Researcher: The target is the damage-inducible protein DinB from Bacillales.

Target sequence: MNQTEYEWVKQTRETVFEFCSELEPDDFTRQVDGFGFQSIRDSLVHISDCYYAWLGSYILLKTKKPLTAKDDLAEIGLDEIKVRFNQVDAFVNEVFEVFSNHMDVPIEREIPWRVGGEIISMTPAKLLMHVITHEFHHKGQIVAMARQMGYEPPNTDVLGTRG

Starting minibinder: QNIFKILKKILKKILKRSGGKMSDFEIRVEYIDQAREAFKEAGLSKEEQASLLAYILITDSKVLKALKEAAQ

Here is the predicted structure of the unmutated complex.
Amino acid sequence: MNQTEYEWVKQTRETVFEFCSELEPDDFTRQVDGFGFQSIRDSLVHISDCYYAWLGSYILLKTKKPLTAKDDLAEIGLDEIKVRFNQVDAFVNEVFEVFSNHMDVPIEREIPWRVGGEIISMTPAKLLMHVITHEFHHKGQIVAMARQMGYEPPNTDVLGTRG
Amino acid sequence: QNIFKILKKILKKILKRSGGKMSDFEIRVEYIDQAREAFKEAGLSKEEQASLLAYILITDSKVLKALKEAAQ
Repeated sequence: MNQTEYEWVKQTRETVFEFCSELEPDDFTRQVDGFGFQSIRDSLVHISDCYYAWLGSYILLKTKKPLTAKDDLAEIGLDEIKVRFNQVDAFVNEVFEVFSNHMDVPIEREIPWRVGGEIISMTPAKLLMHVITHEFHHKGQIVAMARQMGYEPPNTDVLGTRG
Repeated sequence: QNIFKILKKILKKILKRSGGKMSDFEIRVEYIDQAREAFKEAGLSKEEQASLLAYILITDSKVLKALKEAAQ
């Protein structure tokens, strides 16, 4: 993964944000059965938590509490989610800057957000691939939720981006 | 040389101030934050800061363990 490839990821995310801004307010938080994260809002927060956890906490040691508590979800809207993803972009950019020559060097440490977490060995390259593919996994679920609510979501694939 | 001495001082200060109240993860977060500021204050280039940050982020667990054992 490099900076150019991440810019494509950001473009797909901006398409999702624009679509979400056009949803009825109740639909953004509507519970949809059959998904692990049961609303569009919850899925977006979960995507950002994954970046915070693996990049902000595990790689960079910047974020002490990367995961959003369930009780905090009710107060999170699209504007706050956009702010969270600005911080996500800063984490991604810092990983590229700091680890440009160390992307394949394993980092060994306890998983910070798990009590009694096992020591694991992960490279920055693999963790970047993980958080980005995790975003696309949940973006597919977001699109499915929107279709169940009767919307026609836009194309959110990488091939729909410019550059 | 001087950078590793500065880093060791930073970590020792954090361990003393902690008094056993901070988790290892919280100690590491504070250590890296203070190291970033020390590198800026030393006037290091962006490339030097990135290289040193990569090094300490990769090795921090071993350094923390060694200093905690020496303090006991």

Modeller: All structures, and all verdicts on whether binding rises, falls or holds, are computed rather than measured.

Researcher: What's the likely effect of mutating the binder from R to M at position 28, V to A at 29 and A to L at 71?

Modeller: Likely a large loss in binding. In the starting design, V29 on helix 2 rests against target L61 and K64, R28 grazes target L61 and R109, and A71 makes no lasting contact. The variant cannot be placed reliably on the target, so the cause is unclear. The starting design remains the current lead.

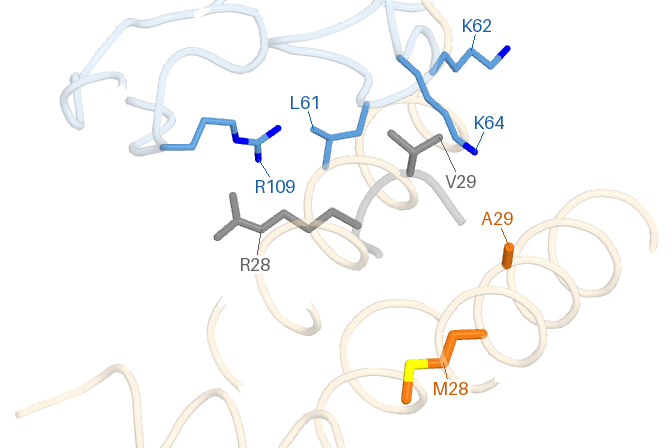
V to A at 29 and R to M at 28, overlaid on the earlier pose, with old side chains gray, new ones orange and target L61, K62, K64 and R109 blue. Here and below, any dashes link polar atoms that lie close in one sampled model; a bond that most other predictions lack is treated as absent in the text.

Researcher: Is R to Y at position 36, with A to L at 50, beneficial, detrimental or neutral?

Modeller: Detrimental, by prediction. R36 on helix 2 forms a salt bridge with target E94 and a hydrogen bond to the backbone of target L60. Tyrosine keeps neither, which may outweigh the new packing of binder L50 against target E97 and V98.

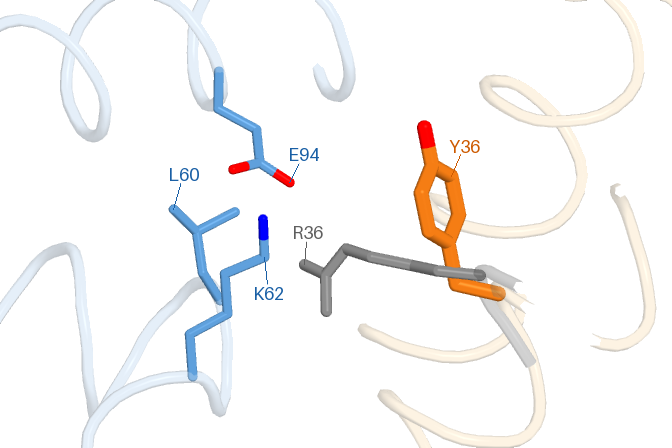
R to Y at 36, with target L60, K62 and E94.

Researcher: Up, down or flat: how does binding respond to R to M at position 28 and I to A at 32?

Modeller: Up, in the prediction, and both mutations enter the current lead. M28 settles against target L61, which arginine only brushed, while A32 keeps its contact with that leucine. Methionine plausibly suits this nonpolar spot better than a charged residue, though either mutation could be responsible.

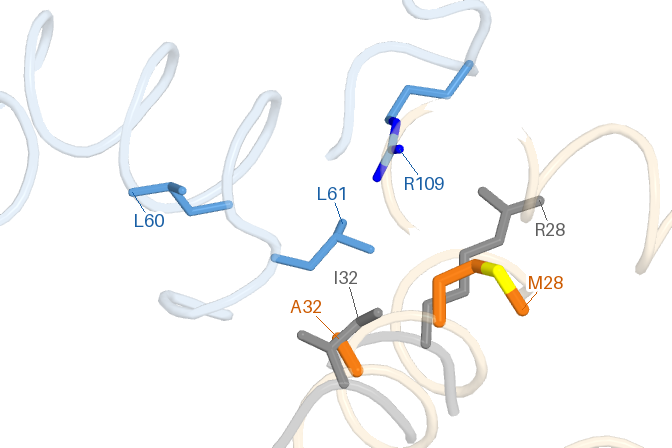
R to M at 28 and I to A at 32, with target L60, L61 and R109.

Researcher: What should I expect from M to I at position 28, L to I at 53 and A to I at 54?

Modeller: A large predicted loss. I28 still meets target L61, but on helix 3, position 53 loosens from target V98, 54 loses target F99, and I58 loses target H102. Isoleucine branches close to the backbone and may keep this helix from seating properly.

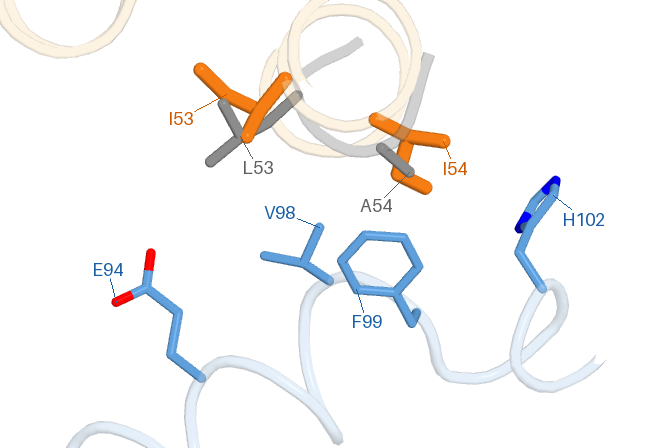
A to I at 54 and L to I at 53, with target E94, V98, F99 and H102.

Researcher: Which label fits V to A at position 29, A to V at 32 and K to E at 46?

Modeller: Detrimental, as modelled. Positions 29 and 32 now only skim target L61, and binder R36 loses its backbone hydrogen bond to target L60. Position 46 stays out of contact. A new salt bridge from binder E26 to target K64 apparently cannot compensate.

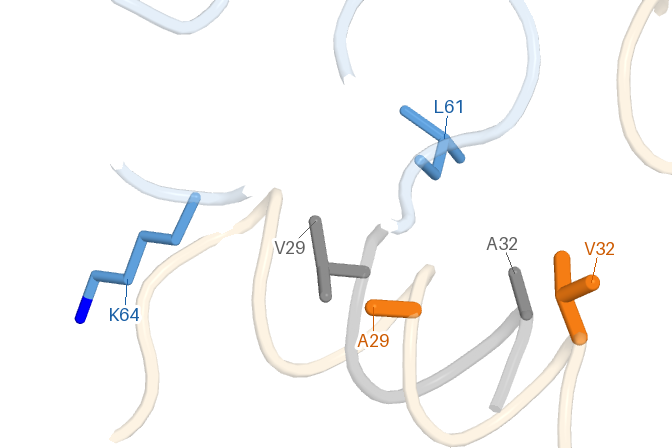
V to A at 29 and A to V at 32, with target L61 and K64.

Researcher: Does binding go up, go down or stay flat with F to W at position 25 and S to K at 61?

Modeller: It is predicted to go down. F25 on helix 2 nestles among target S57, L61, K64 and P112, and the larger tryptophan loses K64. On helix 3, lysine gives up serine's hydrogen bond to the backbone of target E108. Either loss could matter.

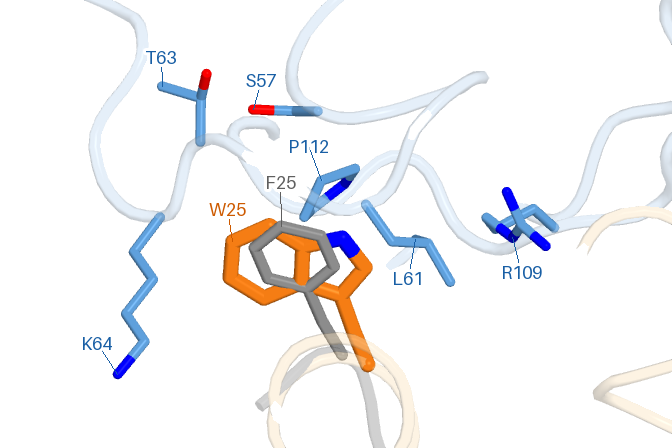
F to W at 25, with target S57, L61, K64 and P112.

Researcher: What's the likely effect of I to V at position 56 and V to S at 63?

Modeller: Likely a gain in predicted binding, and the current lead takes both. Neither helix 3 position touches the target consistently before or after, so the contacts don't explain it.

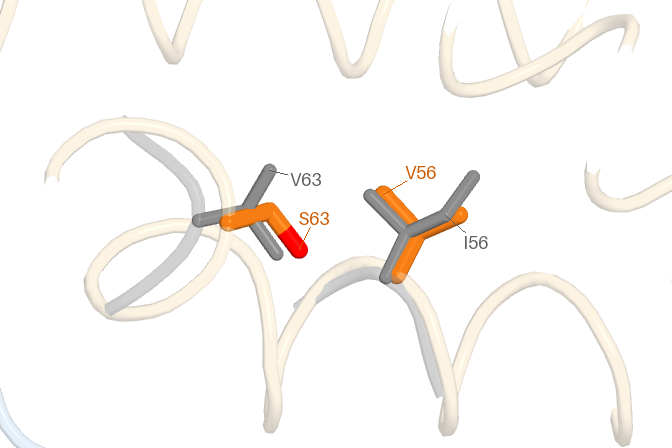
I to V at 56 and V to S at 63, with no target residue near enough to draw.

Researcher: Choose a label for V to A at position 29, Y to W at 31 and A to L at 71.

Modeller: Strongly detrimental, by prediction. A29 keeps target L61 but loses target K64, while positions 31 and 71 remain off the interface. Elsewhere, binder A32 loses target L61, A54 loses target V98, and D60 loses its salt bridge to target R109, suggesting a shift across both helices.

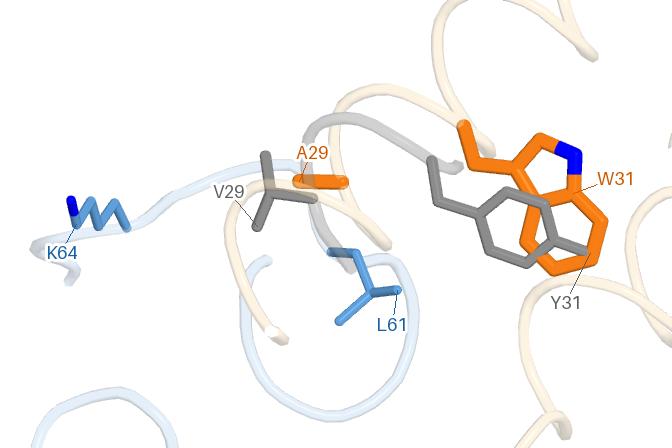
V to A at 29 and Y to W at 31, with target L61 and K64.

Researcher: Up, down or flat for A to L at position 50 and S to T at 61?

Modeller: Flat, as computed, so neither is kept. Threonine's hydroxyl preserves the hydrogen bond to the backbone of target E108. L50 reaches target E97 and V98 better than alanine, but binder A54 loses target F99, perhaps an even trade.

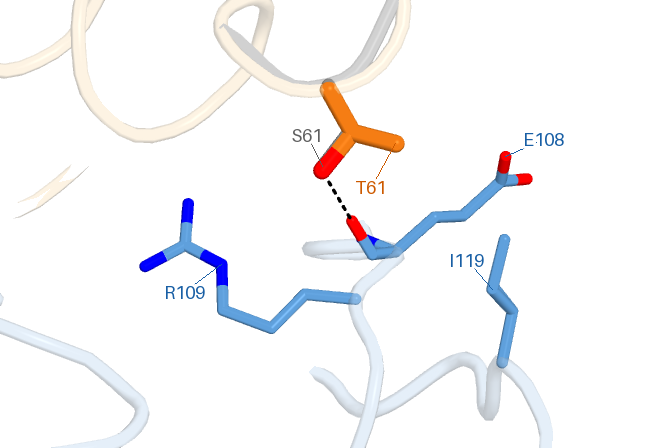
S to T at 61, with target E108, R109 and I119.

Researcher: What's likely with F to R at position 25, A to G at 54 and L to V at 57?

Modeller: A large predicted loss. R25 makes hydrogen bonds to the target backbone but leaves target S57 and L61. G54 retains only a glancing contact with target V98, and V57 no longer reaches target L60 and L61. The new polar bonds seem a poor substitute for so much nonpolar packing, and glycine may also weaken the helix.

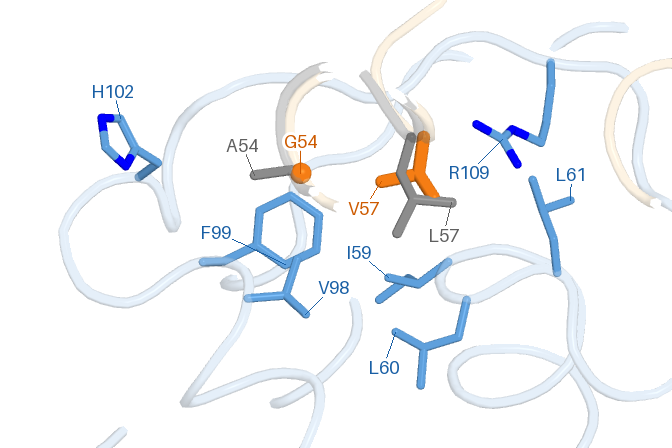
L to V at 57 and A to G at 54, with target L60, L61, V98, F99 and H102.

Researcher: Beneficial, detrimental or neutral: L to E at position 53 and I to K at 58?

Modeller: Detrimental, in the model. E53 still lies against target V98 but brings negative charge near target E94, whose salt bridge with binder R36 disappears. K58 keeps target V105 but loses F99 and H102. Charges appear ill suited to this largely nonpolar patch.

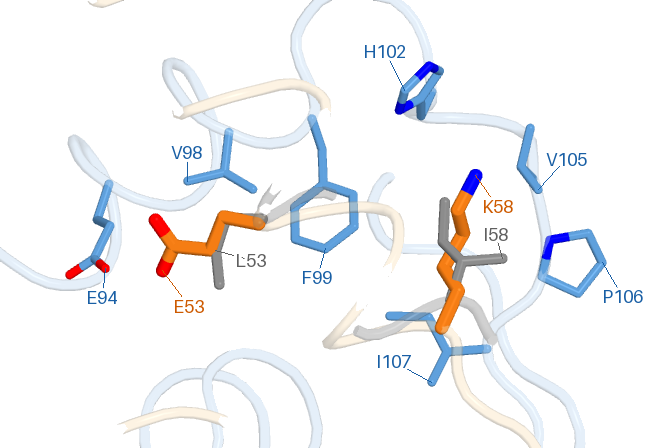
I to K at 58 and L to E at 53, with target E94, V98, F99, H102 and V105.

Researcher: Which way does binding move with L to W at position 57, D to Y at 60 and K to Q at 62?

Modeller: Sharply down, by prediction, with no dependable bound arrangement. In the current lead, L57 fits against target L60, L61 and F99, D60 pairs with target R109, and binder K62 grazes target E108. Tryptophan may be too bulky, and tyrosine removes the pairing charge, but their effects can't be separated.

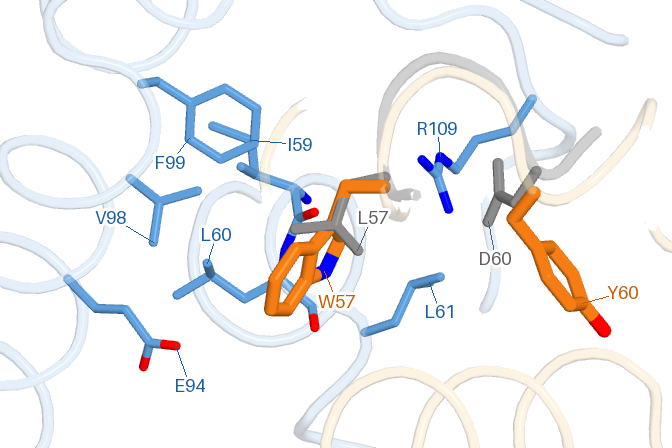
L to W at 57 and D to Y at 60, with target L60, L61, F99 and R109.

Researcher: What's the likely effect of R to L at position 36 and A to T at both 50 and 54?

Modeller: Likely a large loss. Leucine forfeits arginine's contacts with target L60, K62 and E94. T54 hydrogen-bonds to the backbone of target V98 but stops packing against that residue, and position 50 remains marginal. Lost polar links and crowding at 54 are both plausible causes.

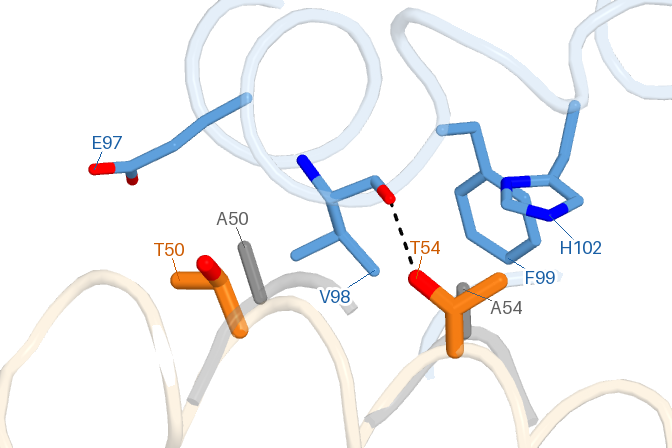
A to T at 54 and 50, with target E97, V98, F99 and H102.

Researcher: How would you label F to M at position 25, A to M at 54 and S to Y at 61?

Modeller: Strongly detrimental, as predicted. M25 holds only target P112. M54 keeps alanine's partners, but binder I58 loses target F99 and H102, as though the added bulk displaces it. Y61 trades its hydrogen bond for packing on target R109, E110 and I119, and binder D60 loses its salt bridge.

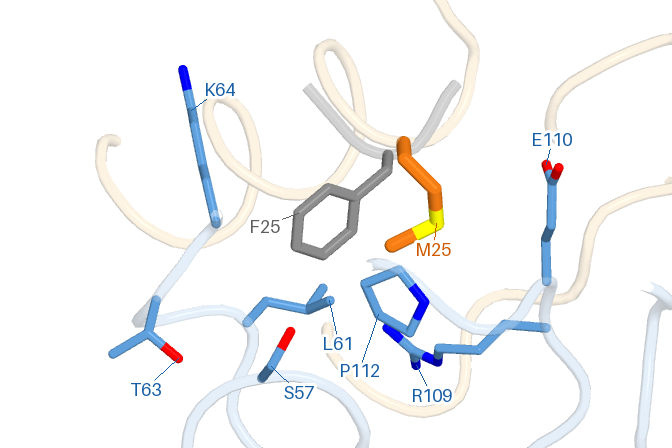
F to M at 25, with target S57, L61, K64 and P112.

Researcher: Up, down or flat for A to V at position 32 and Q to K at 34?

Modeller: Down, in the prediction. Valine touches target L61 as alanine does, and position 34 has no stable contact either way, so the contacts offer no explanation. Both rounds with V32 fare worse, though neither isolates it.

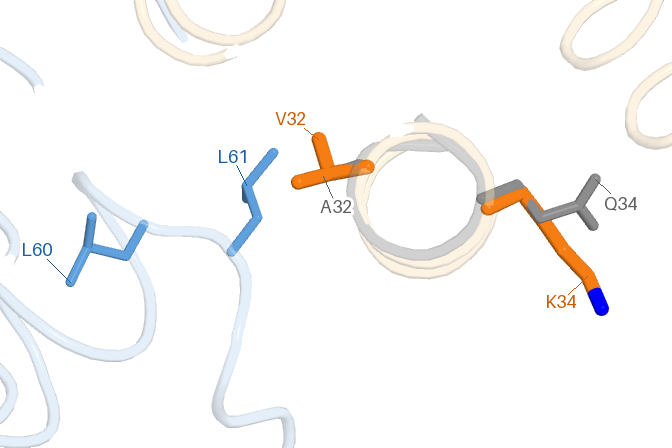
A to V at 32 and Q to K at 34, with target L60 and L61.

Researcher: What do you expect from E to D at position 26, V to A at 29 and D to S at 60?

Modeller: A predicted gain, and all three join the current lead. D26 packs against target K64 and forms a salt bridge with it, while binder S23 adds a hydrogen bond to the same lysine. S60 replaces the salt bridge to target R109 with a hydrogen bond. Binder A29 and A32 draw away from target L61, and R36 from target L60 and K62, so the polar cluster around K64 may more than repay those losses.

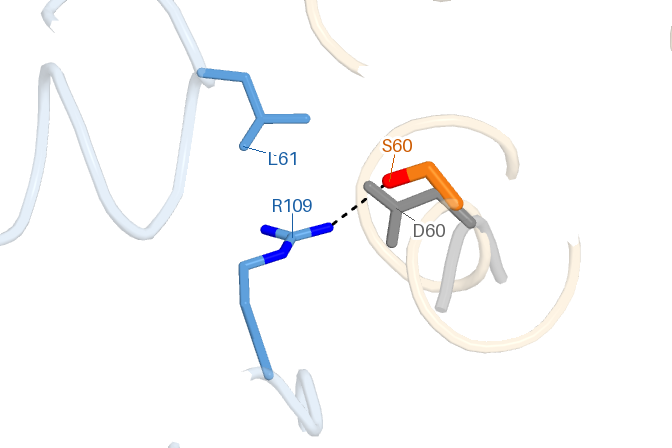
D to S at 60, with target L61 and R109.

Researcher: Choose a label for Q to M at position 1, D to E at 26 and S to I at 60.

Modeller: Strongly detrimental, as computed. Position 1 is off the interface, and E26 keeps the salt bridge to target K64, although binder S23 loses its bond there. Isoleucine's side chain cannot hydrogen-bond to target R109, and binder S61 lets go of it too. That arginine seems to need polar partners.

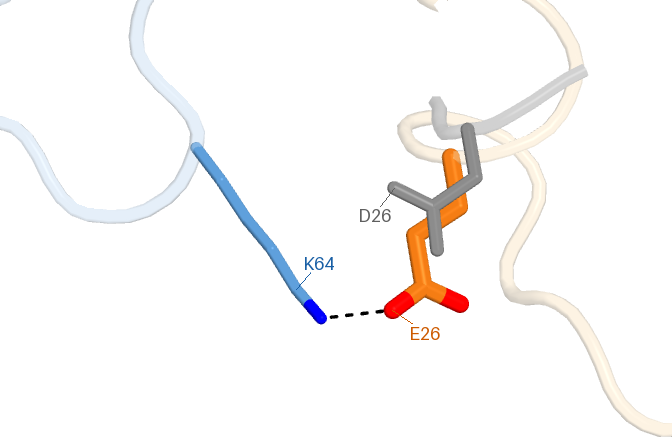
D to E at 26, with target K64.

Researcher: Up, down or flat with A to V at position 29, S to D at 60 and A to E at 71?

Modeller: Down, by prediction. V29 regains target L61 and K64, and D60 its salt bridge to target R109, while E71 makes no lasting contact. However, target K64 loses its hydrogen bond from binder S23 and its packing with D26. Restoring old contacts may cost more useful ones.

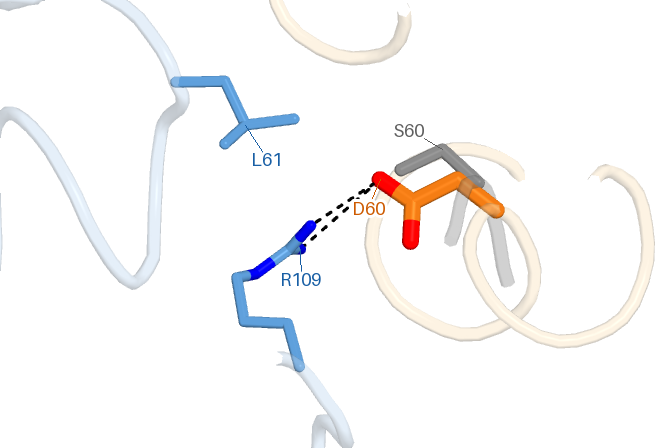
S to D at 60, with target L61 and R109.

Researcher: What's the likely effect of R to L at position 36, A to I at 54 and S to D at 60?

Modeller: Likely a large loss, with no trustworthy placement on the target. Leucine cannot form R36's salt bridge with target E94, and isoleucine may crowd target V98, F99 and H102 where alanine fits. That is inference from the current lead, which stays unchanged.

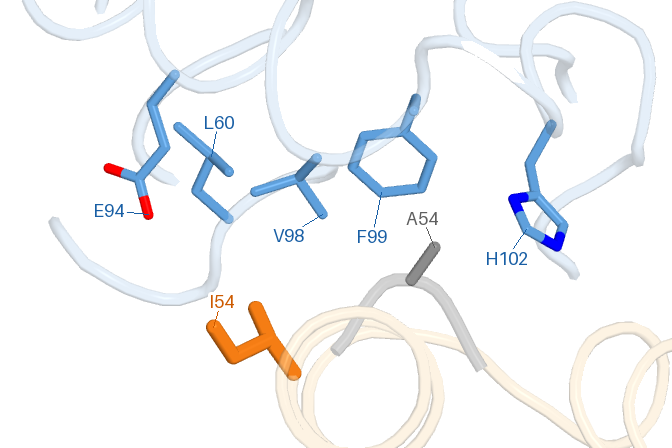
A to I at 54, overlaid on the earlier pose, with target L60, E94, V98, F99 and H102.

Researcher: Which design is best overall?

Modeller: The one carrying D26, M28, A29, A32, V56, S60 and S63. It is predicted to be far better than the start, with a confidently modelled interface.

Final sequence: QNIFKILKKILKKILKRSGGKMSDFDIMAEYADQAREAFKEAGLSKEEQASLLAYVLITSSKSLKALKEAAQ

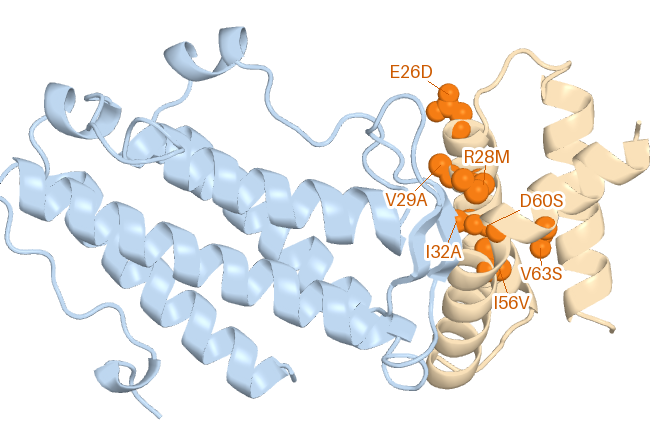
The final complex, with the target pale blue, the binder pale orange and side chains that differ from the start as orange spheres.

Researcher: What does this target want from a binder?

Modeller: The predictions favor a nonpolar core: F25 and M28 against target L61, L57 against target L60, L61 and F99, and L53, a small A54 and I58 across target V98, F99, H102 and V105. Around it they favor polar partners: S23 and D26 for target K64, R36 for target E94, S60 and S61 for target R109, and binder K62 for target E108.

Because the mutations come in groups, individual preferences remain inferences. Still, the predictions argue against replacing F25, R36 or L57, growing or shrinking A54, putting charges at 53 and 58, or placing bulky side chains at 60 and 61.